Researcher: The target is a DUF1257 domain-containing protein from Planctomycetota: MSHLVTIQTQVKDAAAIHHACERLQLAAPRQGTARLFNRECTGWLVALPEWKYPLVCQTETGTVQYDNFLGHWGDPQRLDAFLQHYAVAKATLEARRQGHSVQEFQESSGAIRLVIGVSS

The starting binder is a nanobody, numbered sequentially rather than by an antibody scheme: QVQLQESGGGLEQPGGSLRLSCATSGVIFSKIDMGWYRQAPGKQRELVATFSSALFMVYADFVEGRFTISRDNAKNTVYLQMNGLRPEDTAVYYCHARDRSADDDRPRNYWGQGTQVTVSS

Predicted starting complex, target first:
Amino acid sequence: MSHLVTIQTQVKDAAAIHHACERLQLAAPRQGTARLFNRECTGWLVALPEWKYPLVCQTETGTVQYDNFLGHWGDPQRLDAFLQHYAVAKATLEARRQGHSVQEFQESSGAIRLVIGVSS
Amino acid sequence: QVQLQESGGGLEQPGGSLRLSCATSGVIFSKIDMGWYRQAPGKQRELVATFSSALFMVYADFVEGRFTISRDNAKNTVYLQMNGLRPEDTAVYYCHARDRSADDDRPRNYWGQGTQVTVSS
């Protein structure tokens, strides 16, 4: 049984990957190759808290590959948090590139609310 | 084929409320970002609010907490609850969907036909 997982995402922006790691207080991502299950996977390596193996983010395609052995080697909620913080980082970068202001608020549900001002 | 159908627009008095709905078909609803834009006569279309599949929401600052975006995955529907309406909120409101797996420069952005919101002065 293969426990290499590949998911299609919008993780295509290396700067947003870096910012997501900073937001979550993770080690900076590194380009490299990791052996996941029975395969070598190359891309941006992201080490999640308490995960045995890194995520491999392939920004050319938006795919993310990982091996958490059906949750036994890493809590899936850590991946969900990374994807959330990536999306927030990407939206923030895009807004600021257009000269817009961004305010961020954390909700008790775990959701993140951005308020974007057109006039900076 | 992706289809977006808005409803819930109409005429309101200042301070009133409306709830806009956007039903979707032809997409995997859990994999798309949904949102609302508006366009008043002679103005550019502008963001009002979005709800991302990655569990975050974006609001324009002019919303000032008056509008709330939400989604019902069972009904493939996104809502905009509009409270404290003002005459400057008068516009055509468009539902928007973006396929998160798509390249930004391809036609992976989908728009509804719009619903008119009119707030009397």
């Amino acid at each position: 049984m293969s426990h290499l997982v590949t998911i299609q995402t919008q993780v295509k922006d290396a700067a947003a990957i870096h910012h997501a790691c900073e937001r979550l207080q993770l080690a900076a991502p590194r380009q490299g190759t990791a052996r996941l299950f029975n395969r070598e996977c190359t891309g941006w390596l992201v080490a999640l808290p308490e995960w045995k193996y890194p995520l491999v983010c392939q920004t050319e395609t938006g795919t993310v590959q990982y091996d958490n052995f059906l949750g036994h080697w890493g809590d899936p909620q850590r991946l969900d948090a990374f994807l959330q913080h990536y999306a927030v980082a990407k939206a923030t970068l895009e807004a600021r590139r257009q000269g817009h202001s961004v305010q961020e608020f954390q909700e008790s549900s775990g959701a993140i609310r951005l308020v974007i001002g057109v006039s900076s | 084929q992706v289809q977006l159908q808005e409803s819930g627009g109409g005429l309101e008095q200042p301070g009133g409320s409306l709830r806009l709905s956007c039903a979707t078909s032809g997409v995997i609803f859990s994999k798309i970002d949904m949102g609302w834009y508006r366009q008043a006569p002679g103005k550019q279309r502008e963001l009002v609010a979005t709800f991302s599949s990655a569990l975050f929401m974006v609001y324009a600052d002019f919303v000032e907490g008056r509008f709330t975006i939400s989604r019902d995955n069972a009904k493939n529907t996104v809502y905009l609850q509009m409270n404290g309406l003002r005459p400057e909120d008068t516009a055509v409101y468009y539902c928007h969907a973006r396929d998160r797996s798509a390249d930004d420069d391809r036609p992976r952005n989908y728009w509804g036909q719009g619903t008119q919101v009119t707030v009397s002065s």

Where do they meet?

Modeller: The nanobody's CDR2 runs alongside the target strand from I112 to I116, pairing with it through backbone hydrogen bonds. Its side chains rest on that strand and on the neighbouring helix bearing Q84, A87, V88 and A91. Off to one side, CDR3 reaches the target's Q10. All structures here are computed, and every effect on binding comes from a calculation, not an experiment.

Researcher: With the starting design as the template, what does Y59→N/S101→T do?

Modeller: It is expected to hurt. In CDR2, the binder's Y59 lies against the target's R113; asparagine keeps the backbone bonds to L114 and I116 but loses that packing, probably because it is too short. In CDR3, position 101 merely trades a glancing contact with Q10 for one with Q8. The lost packing is the likelier cause, though the mutations aren't separated.

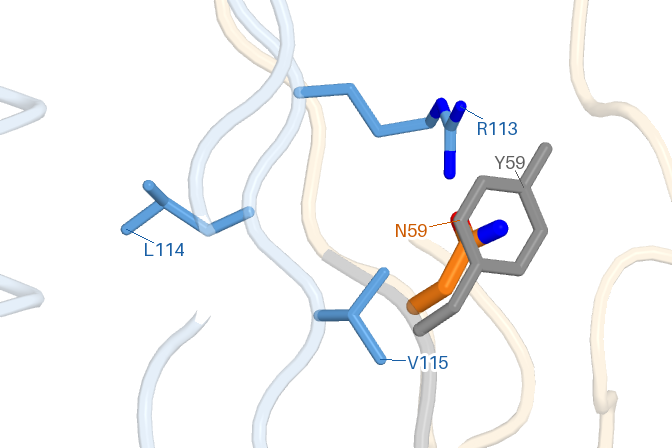
Y59→N beside target residues R113, L114 and V115, with the old side chain gray, the new one orange and the target's residues blue. Here and below, any dashes link polar atoms that lie close in one sampled model; the text goes by what most predictions agree on, which may be fewer bonds.

Researcher: And L55→G/V58→H, both in CDR2?

Modeller: The modelled interface deteriorates sharply, and the nanobody can no longer be placed reliably. In the template, L55 rests on the target's A111 while its backbone bonds to Q84 and I112, and V58 nestles against L114 and I116. Glycine may loosen the loop, and histidine puts a polar ring on a hydrophobic patch. Either could be responsible.

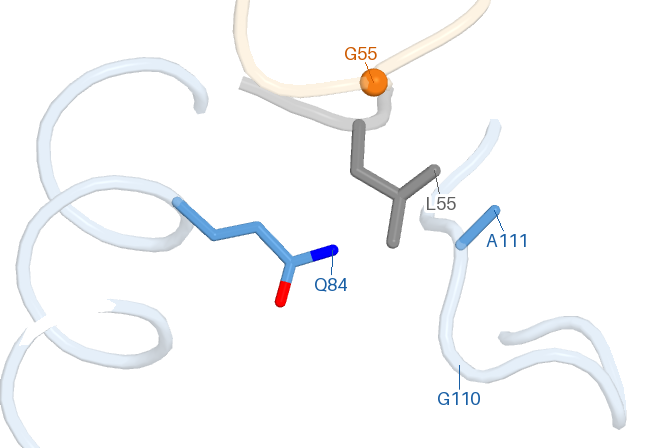
L55→G near the target's Q84, G110 and A111, with the mutant laid onto the template's pose.

Researcher: What about S101→R alone?

Modeller: That is predicted to be neutral. The serine only grazes the target's Q10, and the arginine finds no lasting partner, so little is lost or gained.

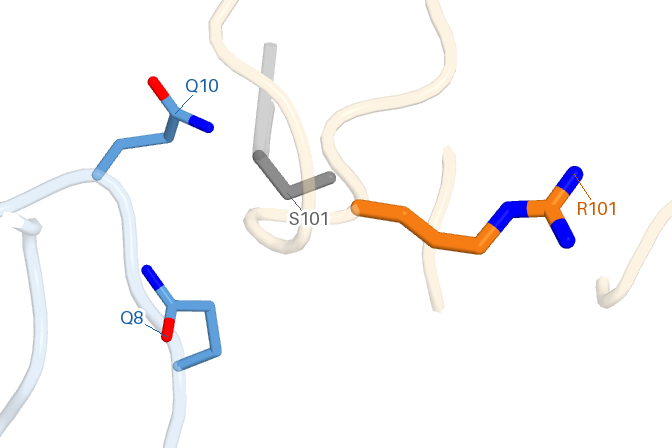
S101→R with the target's Q8 and Q10.

Researcher: Further along CDR3, D103→I?

Modeller: The calculation is essentially indifferent. Neither side chain holds a contact with the target. The binder's D105 picks up a salt bridge to the target's K12, but with no net benefit, so the template stays.

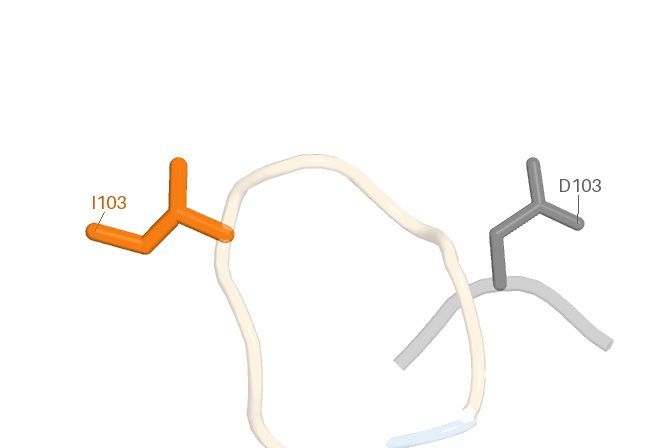
D103→I, with the old binder laid onto the new pose and no target residue near enough to draw.

Researcher: How does Y59→R/A102→L fare?

Modeller: It is strongly disfavored, leaving no trustworthy model of the complex. A102, in CDR3, has no stable contact to lose, whereas Y59 packs on the target's R113. An arginine there would set like charges side by side, a plausible cause, although the leucine can't be cleared.

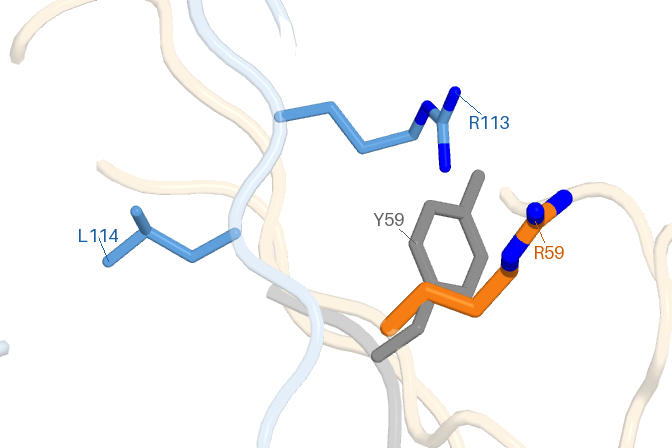
Y59→R next to the target's R113 and L114.

Researcher: And L55→I/Y59→K?

Modeller: This is predicted to be highly deleterious, again with no dependable pose. Lysine would also bring a positive charge up to R113. Isoleucine branches close to the backbone and might disturb the bonds that position 55 makes to Q84 and I112. Their shares of the damage are unknown.

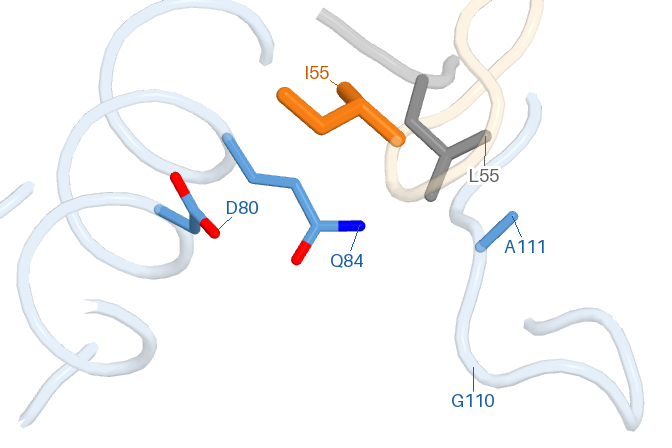
L55→I among the target's D80, Q84, G110 and A111.

Researcher: What happens with V58→Y?

Modeller: It is expected to hurt badly, and the nanobody has no clear placement. Valine is compact, suits a strand and fits against the target's L114 and I116. I infer that a ring is too bulky to sit there while the backbones stay paired, which would also fit the earlier histidine mutant.

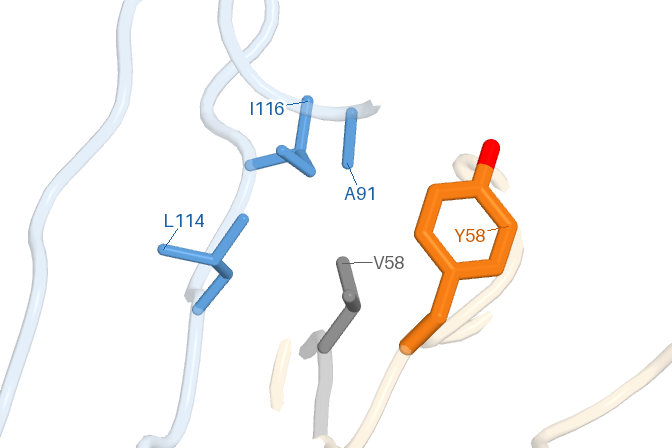
V58→Y with the target's A91, L114 and I116.

Researcher: Also in CDR2, F56→I?

Modeller: The modelled interface improves, and this becomes the template. Phenylalanine touches A87, V88 and A91 on the target's helix, plus I112 and L114 on its strand. Isoleucine keeps just A87 and V88, and the binder's M57 loses its packing on A111. Contacts alone therefore don't explain the gain; perhaps the smaller hydrophobic side chain fits between helix and strand with less strain.

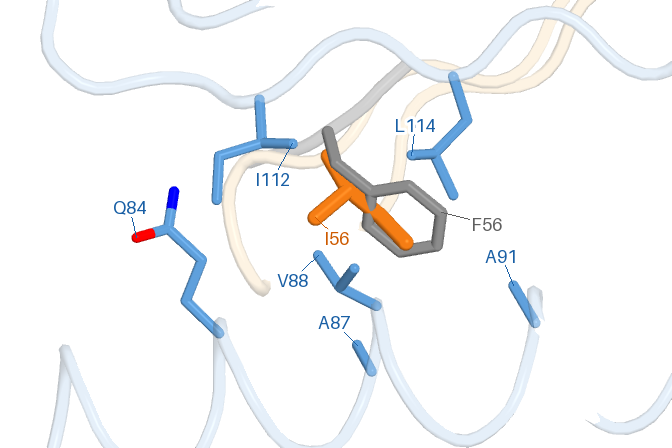
F56→I amid the target's Q84, A87, V88, A91, I112 and L114.

Researcher: Over in CDR1, what does D33→T do?

Modeller: The calculation disfavors it. The aspartate brushes the target's Q10, and threonine loses that touch, although the binder's I56 now reaches L114. So faint a contact is a thin explanation, but a carboxylate may suit the glutamine's amide better.

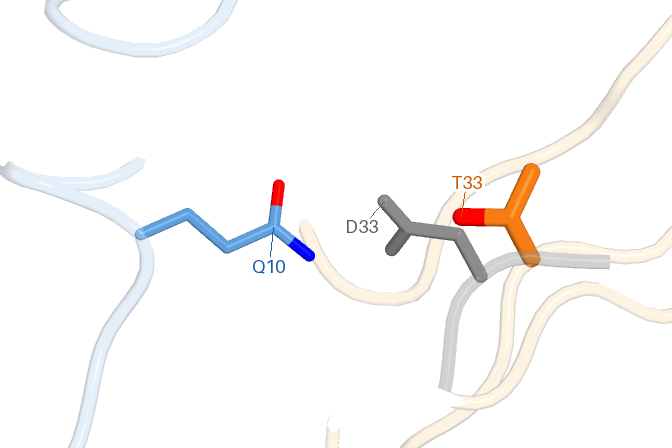
D33→T near the target's Q10.

Researcher: What about L55→N/R100→A?

Modeller: The pair is expected to help, and both mutations enter the template. Asparagine preserves the backbone bonds to Q84 and I112 and the packing on A111. In CDR3, alanine still rests against Q10, as the arginine does in the preceding template. With the contacts so alike, the reason is unclear, and neither mutation can take the credit alone.

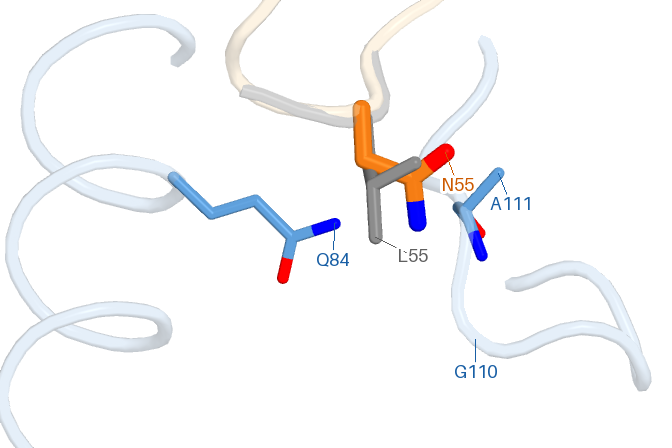
L55→N beside the target's Q84, G110 and A111.

Researcher: And D33→T on this template?

Modeller: Here the predicted penalty is large. D33 now hydrogen-bonds to the target's Q10, and threonine, uncharged and apparently unable to reach, gives that up. I56 gains packing on Q84 and L114 without making up the difference. Having a real hydrogen bond to lose may be why the same mutation costs more here.

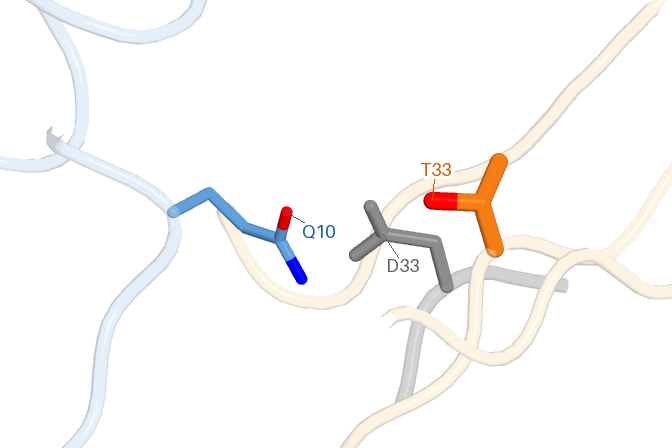
D33→T on the updated template, with the target's Q10.

Researcher: What does N55→G do?

Modeller: The modelled interface deteriorates markedly. The backbone bonds to Q84 and I112 disappear, and glycine only skims A111 and I112. Since leucine and asparagine both support those bonds, a side chain here probably helps hold the loop in shape. Even backbone contacts can depend on which residue makes them.

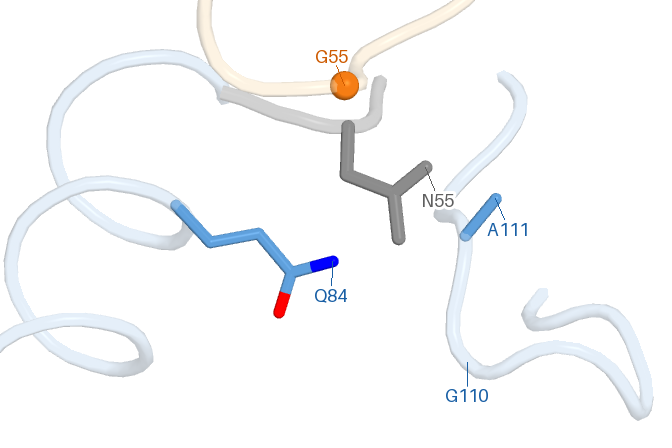
N55→G near the target's Q84, G110 and A111.

Researcher: How about Y59→M?

Modeller: It is predicted to be beneficial, and it is carried forward. Like tyrosine, methionine packs on R113 and keeps the backbone bonds to L114 and I116. In addition, the framework's E64 comes to rest on the target's V115. A long, flexible, uncharged side chain may follow the arginine's aliphatic stem well and let the framework settle closer.

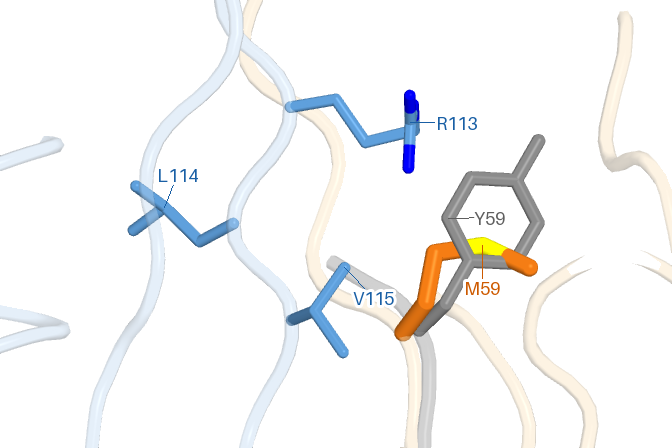
Y59→M alongside the target's R113, L114 and V115.

Researcher: And D33→M/S101→L?

Modeller: The calculation disfavors this mutant, so the template stands. D33 has no persistent target contact in the current model, and methionine just grazes Q10. Leucine at 101 packs on Q8, as the serine already does. The contacts don't account for the decline, though every mutant that replaces D33 fares worse.

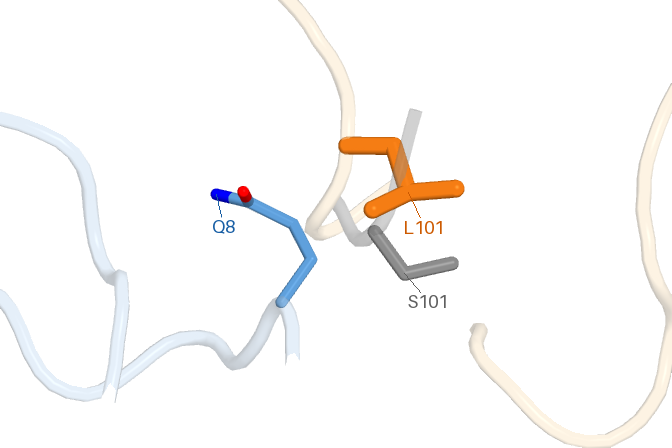
S101→L next to the target's Q8.

Researcher: What about M57→A/M59→Y?

Modeller: That is expected to hurt severely. The backbone pairing survives, but alanine loses the packing of M57 on the target's E107 and R113. Tyrosine still lies on R113, while the binder's E64 leaves V115 and its S101 leaves Q8. Restoring tyrosine undoes a moderate gain, so the larger drop suggests that the side chain of M57 matters too.

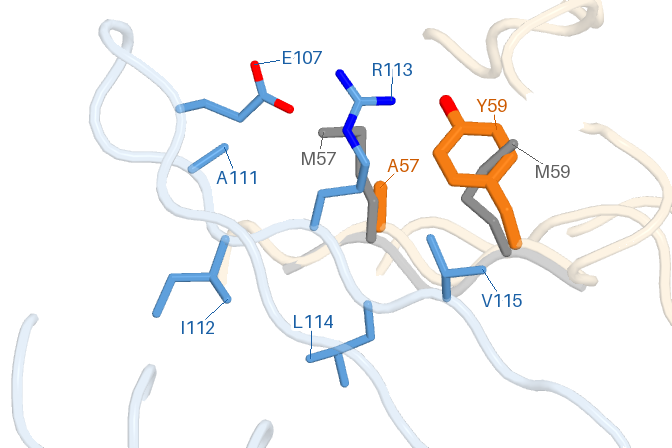
M57→A/M59→Y with the target's E107, A111, I112, R113, L114 and V115.

Researcher: Which design comes out best overall?

Modeller: The one carrying L55→N/F56→I/Y59→M/R100→A: QVQLQESGGGLEQPGGSLRLSCATSGVIFSKIDMGWYRQAPGKQRELVATFSSANIMVMADFVEGRFTISRDNAKNTVYLQMNGLRPEDTAVYYCHARDASADDDRPRNYWGQGTQVTVSS

It is predicted to bind far better than the start, with a confidently modelled interface. In that model, the side chain of N55 also hydrogen-bonds to the backbone of the target's G110, and the binder's R98 hydrogen-bonds to Q10.

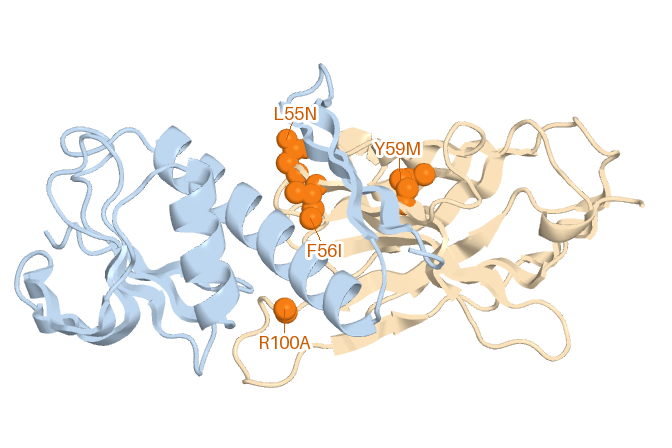
The whole final complex, with the target pale blue, the binder pale orange and the side chains that differ from the start as orange spheres.

Researcher: So what does this target want from a binder?

Modeller: The predictions favor a strand that pairs with the target's I112, L114 and I116 through the backbones of binder positions 55, 57, 59 and 61. Position 55 needs a side chain, and asparagine serves well. Compact hydrophobic residues suit the side facing the helix: isoleucine at 56 against A87 and V88, and valine at 58 against L114 and I116. On the other face, long uncharged side chains are favored at 57 and 59, with methionines flanking R113. Aspartate is worth keeping at 33, near Q10, while single changes at CDR3 positions 101 and 103 make little difference.

The calculations argue against glycine at 55 and a bulky ring at 58. Less certainly, because those mutations come paired with others, they also discourage short side chains at 57 or 59 and a positive charge at 59, beside R113.